Minibinder design against Arthrobacter gluconokinase

The binder covers a patch of Arthrobacter gluconokinase formed by a helix near the C-terminus, the neighboring strand and the loops at either end of that strand. The surface mixes hydrophobic side chains, charged groups and accessible backbone. Every structure here, and every gain, loss or tie, is a computational estimate rather than a measurement.

Target sequence: MAGLRPMAIMGVSGSGKTVLGQALGKRLGIPFIDADDLHPASNKALMAAGIPLTDADRIPWLNVVAATIAKGVSENQPSVVACSALKRTYRDLLRTQVSDLLLIYIDGAAEVIARRLEDREHEYMPASLLASQIATLEQPEADEAYIRVPAELTVEESADLILGTLHLSLAAPRAD

Starting binder, 64 residues: MSERSARDLAILLAGAARLDSEEFERAYEEVKKQNPSPALLAFADEIYEAYKKGKSASPFIGKV

This is the structural model for those sequences.
Amino acid sequence: MAGLRPMAIMGVSGSGKTVLGQALGKRLGIPFIDADDLHPASNKALMAAGIPLTDADRIPWLNVVAATIAKGVSENQPSVVACSALKRTYRDLLRTQVSDLLLIYIDGAAEVIARRLEDREHEYMPASLLASQIATLEQPEADEAYIRVPAELTVEESADLILGTLHLSLAAPRAD
Amino acid sequence: MSERSARDLAILLAGAARLDSEEFERAYEEVKKQNPSPALLAFADEIYEAYKKGKSASPFIGKV
């Protein structure tokens, strides 16, 4: 996979990160990693209790995520990672080990999730956790490498857009 | 099967960064011709309107 960058799919919980990440991994023939699987047991207990994680809770986890991605890159196997990297500082921490990380930002999921809650559908996500994630979200900045996709697109539409964008970028000479 | 629609949308997205106006307009028209889903059309419209106003791609695609 010449020139393929490791990818982190970001967005709030319920935005479709896992489904899109699995689809991209399959189409590219590369591993998909769910960063939530890499949480220490103490974080998993907090999340199961509906208690929002603090920055201090996230730092050890993000270091493990970054190391996992970096190991794959060193072995010529970039990955697609689903990760709720909502703050710029979280993304910067990942980049200390994965300098060529490309973000896939699923945008608009908070409004979709809020609408589902208003429709009295029984989503198994406490409203306090969703509100905390929305309040924490810092959109990718212009100096970050990212592709934004609307949450309203189907998985296949999003994957097609992302792969088409990557194809055009890989066709152009890279500036080193 | 949707390879052409994905390519046209990718061209539109990349054009918000770097295309000349003729290529951008052509890519937008091609997306519309593919009978896109409402969500895909809405996104294409959003890119198009941002392009017409200021030609900045940063709301949709960063340093790629």
């Amino acid at each position: 996979m010449a020139g393929l960058r490791p990818m982190a799919i970001m967005g709030v919980s319920g935005s479709g990160k896992t489904v899109l990440g699995q689809a991209l991994g399959k189409r590219l023939g590369i591993p998909f990693i769910d960063a939530d699987d890499l949480h220490p047991a103490s974080n998993k207990a907090l999340m199961a209790a509906g208690i929002p994680l603090t920055d201090a809770d996230r730092i050890p986890w993000l270091n493990v995520v970054a190391a996992t991605i970096a190991k794959g890159v060193s072995e010529n196997q970039p990955s697609v990672v689903a990760c709720s990297a909502l703050k710029r500082t979280y993304r910067d921490l990942l980049r200390t080990q994965v300098s060529d990380l490309l973000l896939i930002y699923i945008d608009g999921a908070a409004e979709v999730i809020a609408r589902r809650l208003e429709d009295r559908e029984h989503e198994y996500m406490p409203a306090s956790l969703l509100a905390s994630q929305i309040a924490t979200l810092e959109q990718p900045e212009a100096d970050e490498a990212y592709i934004r996709v609307p949450a309203e697109l189907t998985v296949e539409e999003s994957a097609d857009l992302i792969l088409g964008t990557l194809h055009l970028s890989l066709a152009a000479p890279r500036a080193d | 099967m949707s390879e052409r629609s994905a390519r046209d949308l990718a061209i539109l997205l990349a054009g918000a960064a770097r295309l000349d106006s003729e290529e951008f307009e052509r890519a937008y028209e091609e997306v519309k011709k593919q009978n896109p889903s409402p969500a895909l059309l809405a996104f294409a419209d959003e890119i198009y309107e941002a392009y017409k106003k200021g030609k900045s791609a940063s709301p949709f695609i960063g340093k790629v």

Initially, the binder's first helix lies against the target helix at D160, L161 and G164. Its third helix meets target R148, P150, L153 and E157, and its C-terminal loop runs along the strand at Y146 to R148. Each variant edits the parent, the best binder up to that point.

Variant 1. I61A sharply reduces predicted binding. In the parent, I61 of the C-terminal loop rests against target I147, while the variant cannot be placed reliably. A methyl group probably leaves too little hydrophobic surface to hold the loop beside the strand.

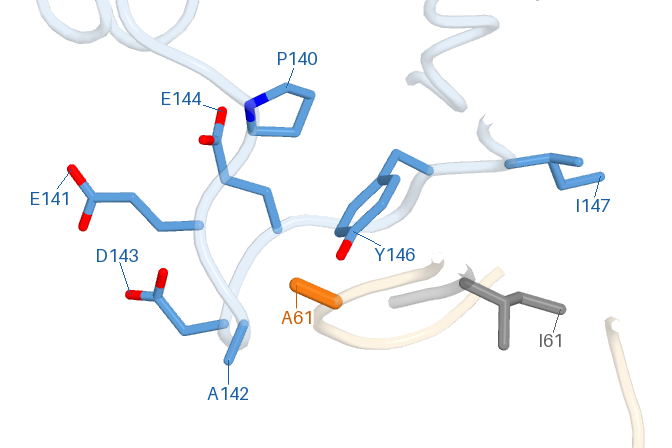
I61A overlaid on the parent's pose near target Y146 and I147, with the old side chain gray, the new one orange and target residues blue. The close-ups each come from a single predicted structure, whose polar contacts are dashed; only those that persist from model to model count as bonds in the text.

Variant 2. L9V+L40Y+F60L ranks far worse. The parent's L9 touches target L161, L40 lies across target L153 and E157, and F60 meets target R148 through both ring and backbone. The edits shorten one side chain, enlarge another and remove an aromatic ring. No dependable complex emerges, and their effects cannot be separated.

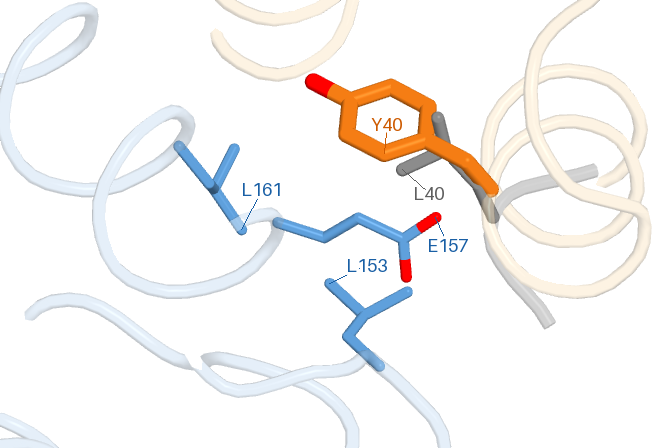
L40Y beside target L153, E157 and L161.

Variant 3. With S37M, predicted affinity falls steeply. Binder S37, in the loop before the third helix, hydrogen-bonds to target E157. Methionine is bulkier and has no hydroxyl to offer the carboxylate, which may be why the binding mode becomes uncertain.

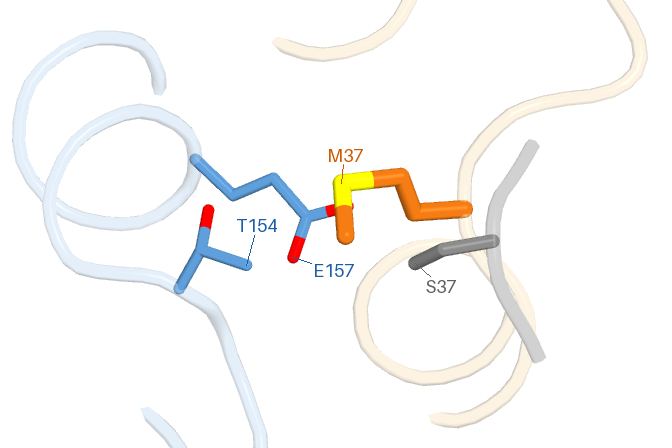
S37M overlaid on the parent's pose near target T154 and E157.

Variant 4. E3S+F43Y comes out far ahead in the prediction and becomes the parent. In the third helix, F43 lies against target P150 and L161. Tyrosine stays beside P150, touches target R148 and hydrogen-bonds to its backbone, a natural fit where a hydrophobic patch borders a strand. In the first helix, S3 only grazes target D160, and losing the glutamate may ease repulsion there. A backbone bond to target Y146 also passes from binder S58 to P59. The tyrosine is the more obvious explanation, but neither edit is tested alone.

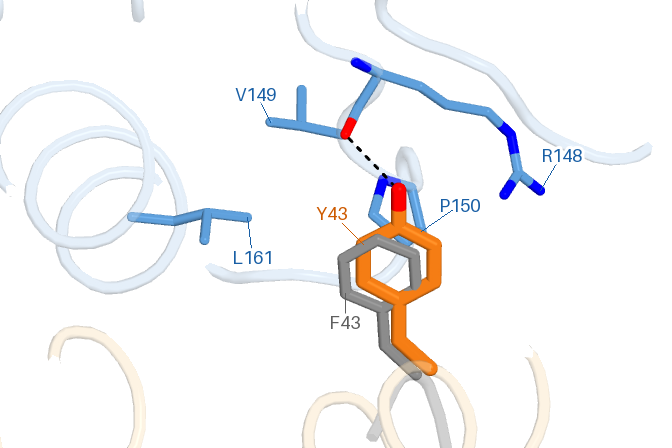
F43Y among target R148, V149, P150 and L161.

Variant 5. A14I improves predicted binding and is carried forward. Alanine in the first helix reaches only target L168, whereas isoleucine also contacts T165 and S169. The larger, branched side chain appears to fill spare room between the two helices.

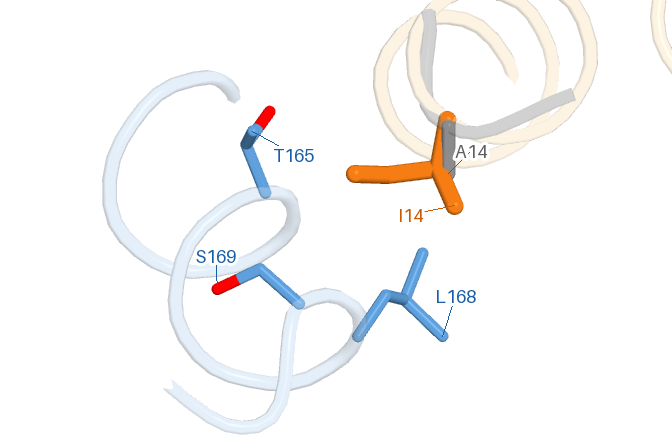
A14I facing target T165, L168 and S169.

Variant 6. R7E is a poorer predicted binder. Neither residue at this first-helix position makes a lasting target contact. Elsewhere, binder S58 regains its bond to target Y146, but I14 leaves target S169 and R18 loses a hydrogen bond to the backbone of target L168. Added negative charge may suit this acidic surface poorly, though direct contacts do not explain the result.

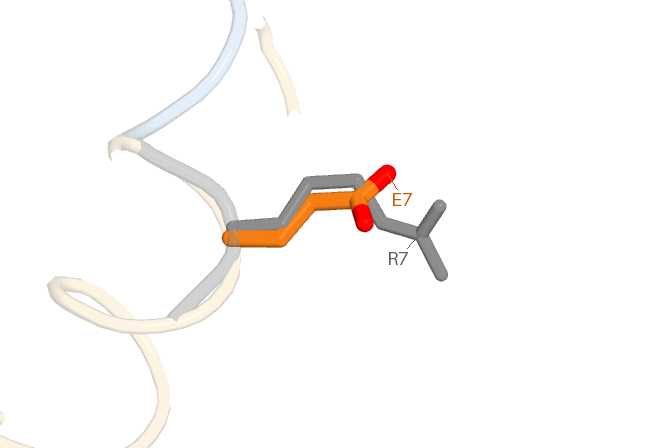
R7E, with no target residue near enough to be shown.

Variant 7. L9R+A10M+E46Q ranks much worse, leaving the complex poorly defined. In the parent, L9 meets target L161, A10 sits against target G164 and T165, and E46 forms a salt bridge with target R148. The edits put charge into a hydrophobic contact, add bulk where the helices come close and neutralize the salt bridge. Any of these could contribute.

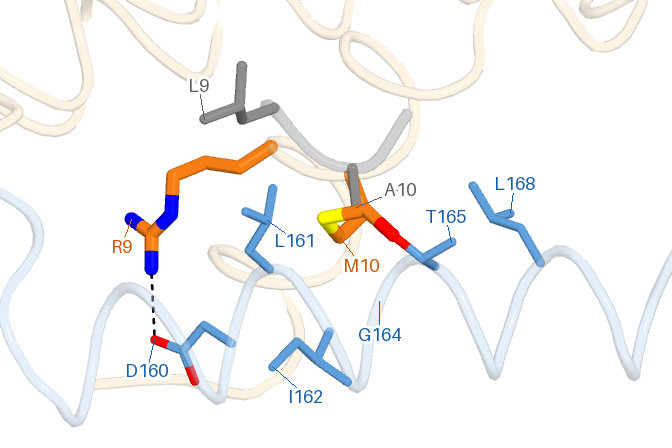
L9R and A10M along target D160, L161, G164 and T165.

Variant 8. For I14L+I61V, predicted binding is greatly reduced. Binder L14 keeps target T165 and L168 but misses S169, and the shorter V61 only brushes target Y146 and I147. Binder R18 again loses its backbone partner. The looser contact at 61 echoes I61A, although the edit at 14 may share responsibility.

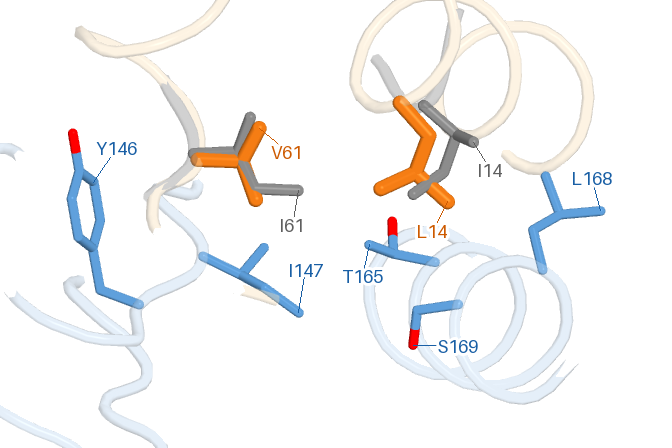
I14L and I61V with target Y146, I147, T165, L168 and S169.

Variant 9. R18A falls far behind in the prediction. Arginine in the first helix hydrogen-bonds to the backbone of target L168, while alanine makes no consistent contact. A long donor side chain probably secures this end of the helix pair.

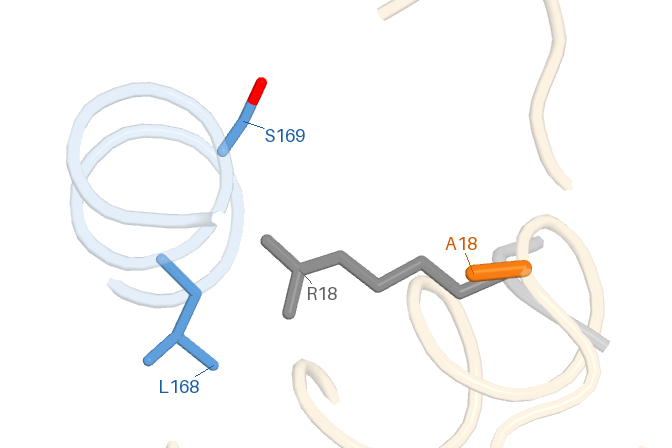
R18A near target L168 and S169.

Variant 10. Predicted affinity falls heavily with L9F+L40A+Y43N, and no reliable arrangement is found. Phenylalanine adds bulk beside target L161, alanine strips away the side chain covering target L153 and E157, and asparagine lacks the ring and reach that tyrosine uses at target R148 and P150. Lost hydrophobic packing is a plausible cause, but no single edit can be blamed.

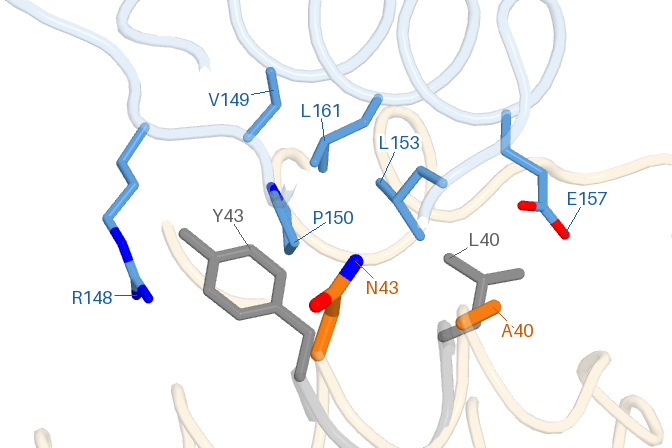
Y43N and L40A overlaid on the parent's pose near target R148, P150, L153 and E157.

Variant 11. L40Y+K63D ranks worse. Binder Y40 preserves the contacts with target L153 and E157 and adds a hydrogen bond to the E157 backbone, so tyrosine can fit here. In the C-terminal loop, K63 lies along target D143, E144 and A145. Aspartate retains only A145 of these, while gaining a backbone bond to target R5, and binder I14 loses target S169. Repulsion from the acidic loop may matter, though the edits are not separated.

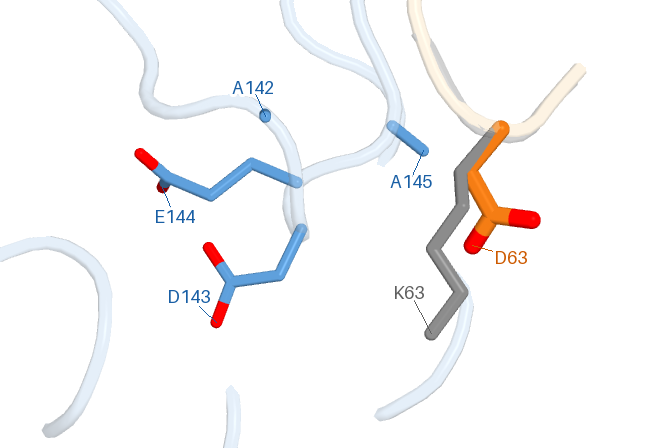
K63D next to target A142, D143, E144 and A145.

Variant 12. S58N+G62E+V64I is a much poorer predicted binder. Binder N58, like the serine, only skims the strand, and I64 keeps valine's contact with target S169. The pairing of G62 with the backbone of target Y146 disappears, leaving glutamate faintly touching target R174. Binder F60 loses its backbone bond to target R148 and meets L102 and A145, while I14 and R18 also lose contacts. The loop seems to slip out of register, possibly because of the glutamate.

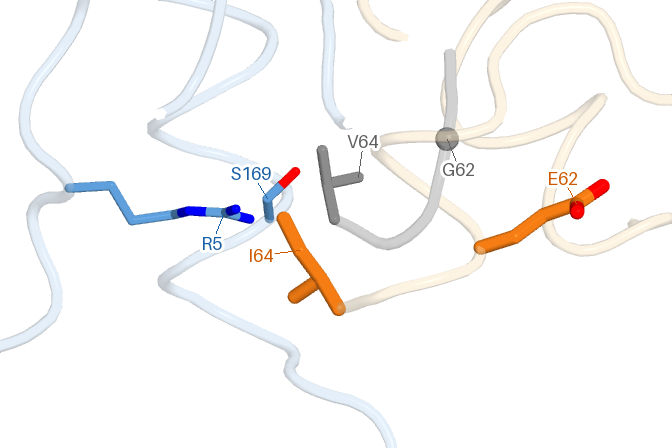
G62E and V64I near target R5 and S169, with the parent overlaid on the variant's pose.

Variant 13. G62S leaves predicted binding essentially unchanged, and the parent stays. Serine preserves the backbone pairing with target Y146, touches A142 and Y146, and hydrogen-bonds to the A142 backbone. Binder K63 gains a bond to target R5 and V64 reaches target I147, but I14 loses target S169. A small polar side chain fits, yet the extra contacts bring no clear benefit.

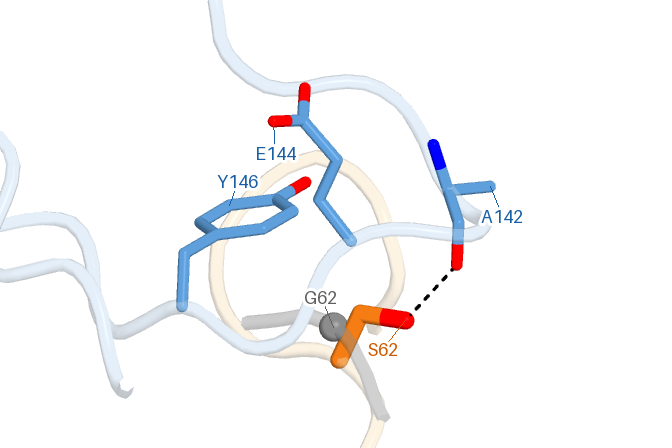
G62S beside target A142, E144 and Y146.

Variant 14. I11T ranks about level with the parent and is not adopted. Isoleucine in the first helix leans on target L168, which the smaller, more polar threonine hardly reaches. That contact appears dispensable.

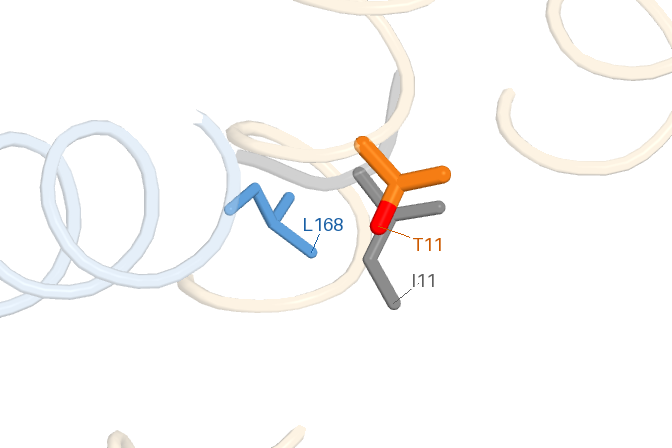
I11T near target L168.

Variant 15. Y43W reduces predicted binding drastically, and the binder has no well-defined position. Tryptophan lacks the hydroxyl that can bond to the backbone of target R148, and its larger ring may crowd target P150 and L161. Aromatic character alone seems insufficient.

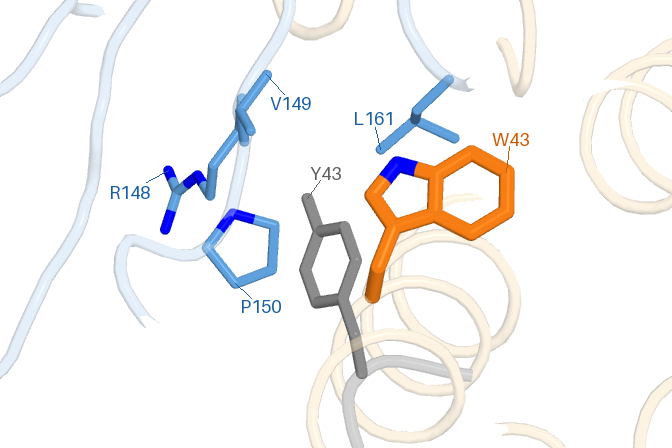
Y43W among target R148, V149, P150 and L161.

Variant 16. I11T+N35K+G62S comes out ahead in the prediction and is kept. Binder T11 again makes only slight contact with target L168. S62 repeats its bonds to target A142 and Y146, and this time I14 retains target S169. Loop position 35 makes no stable contact as asparagine or lysine. Since the other two edits are neutral individually, the gain may reflect the added positive charge or the combination; the contacts do not settle it.

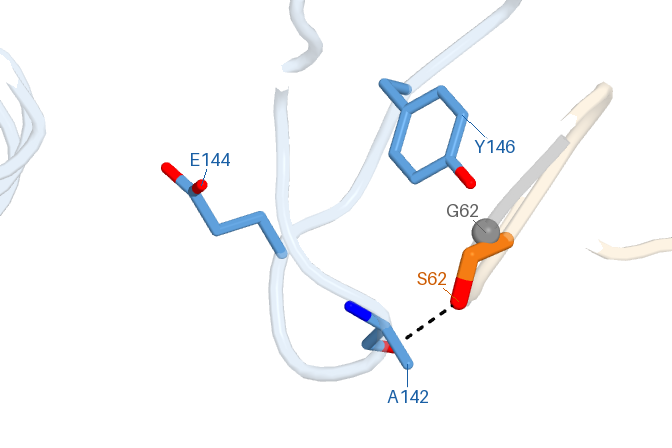
G62S with target A142, E144 and Y146.

The best design is variant 16, carrying E3S+I11T+A14I+N35K+F43Y+G62S. It ranks far better than the start, with a confidently predicted interface.

Final sequence: MSSRSARDLATLLIGAARLDSEEFERAYEEVKKQKPSPALLAYADEIYEAYKKGKSASPFISKV

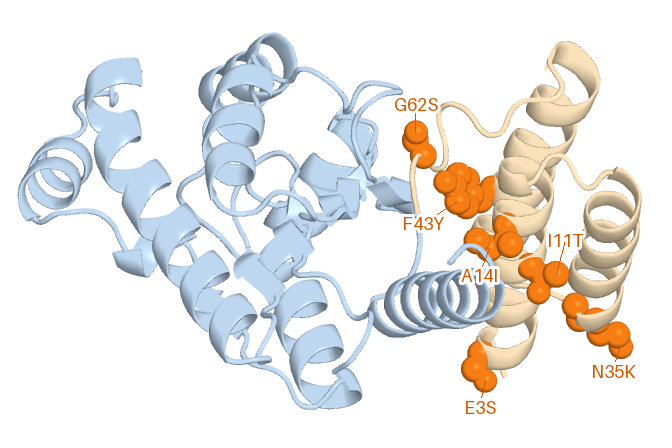
The final complex, with the target pale blue, the binder pale orange and side chains that differ from the start as orange spheres.

The predictions favor a binder that holds both the target's helix and its strand. Along the helix, they favor isoleucine at binder position 14 against target T165, L168 and S169, arginine at 18 for the L168 backbone, and serine at 37 for E157. Tyrosine at 43 suits the space between target P150, L161 and the R148 backbone. Along the strand, they favor isoleucine at 61 against target I147, with glycine or serine at 62 preserving the backbone pairing. Binder L9, A10, L40, E46, F60 and K63 are reasonable to retain, although they are edited only in combinations. Position 11 tolerates threonine. The predictions argue against alanine at 18 or 61, methionine at 37 and tryptophan at 43, and more tentatively against new acidic side chains at 7, 62 or 63.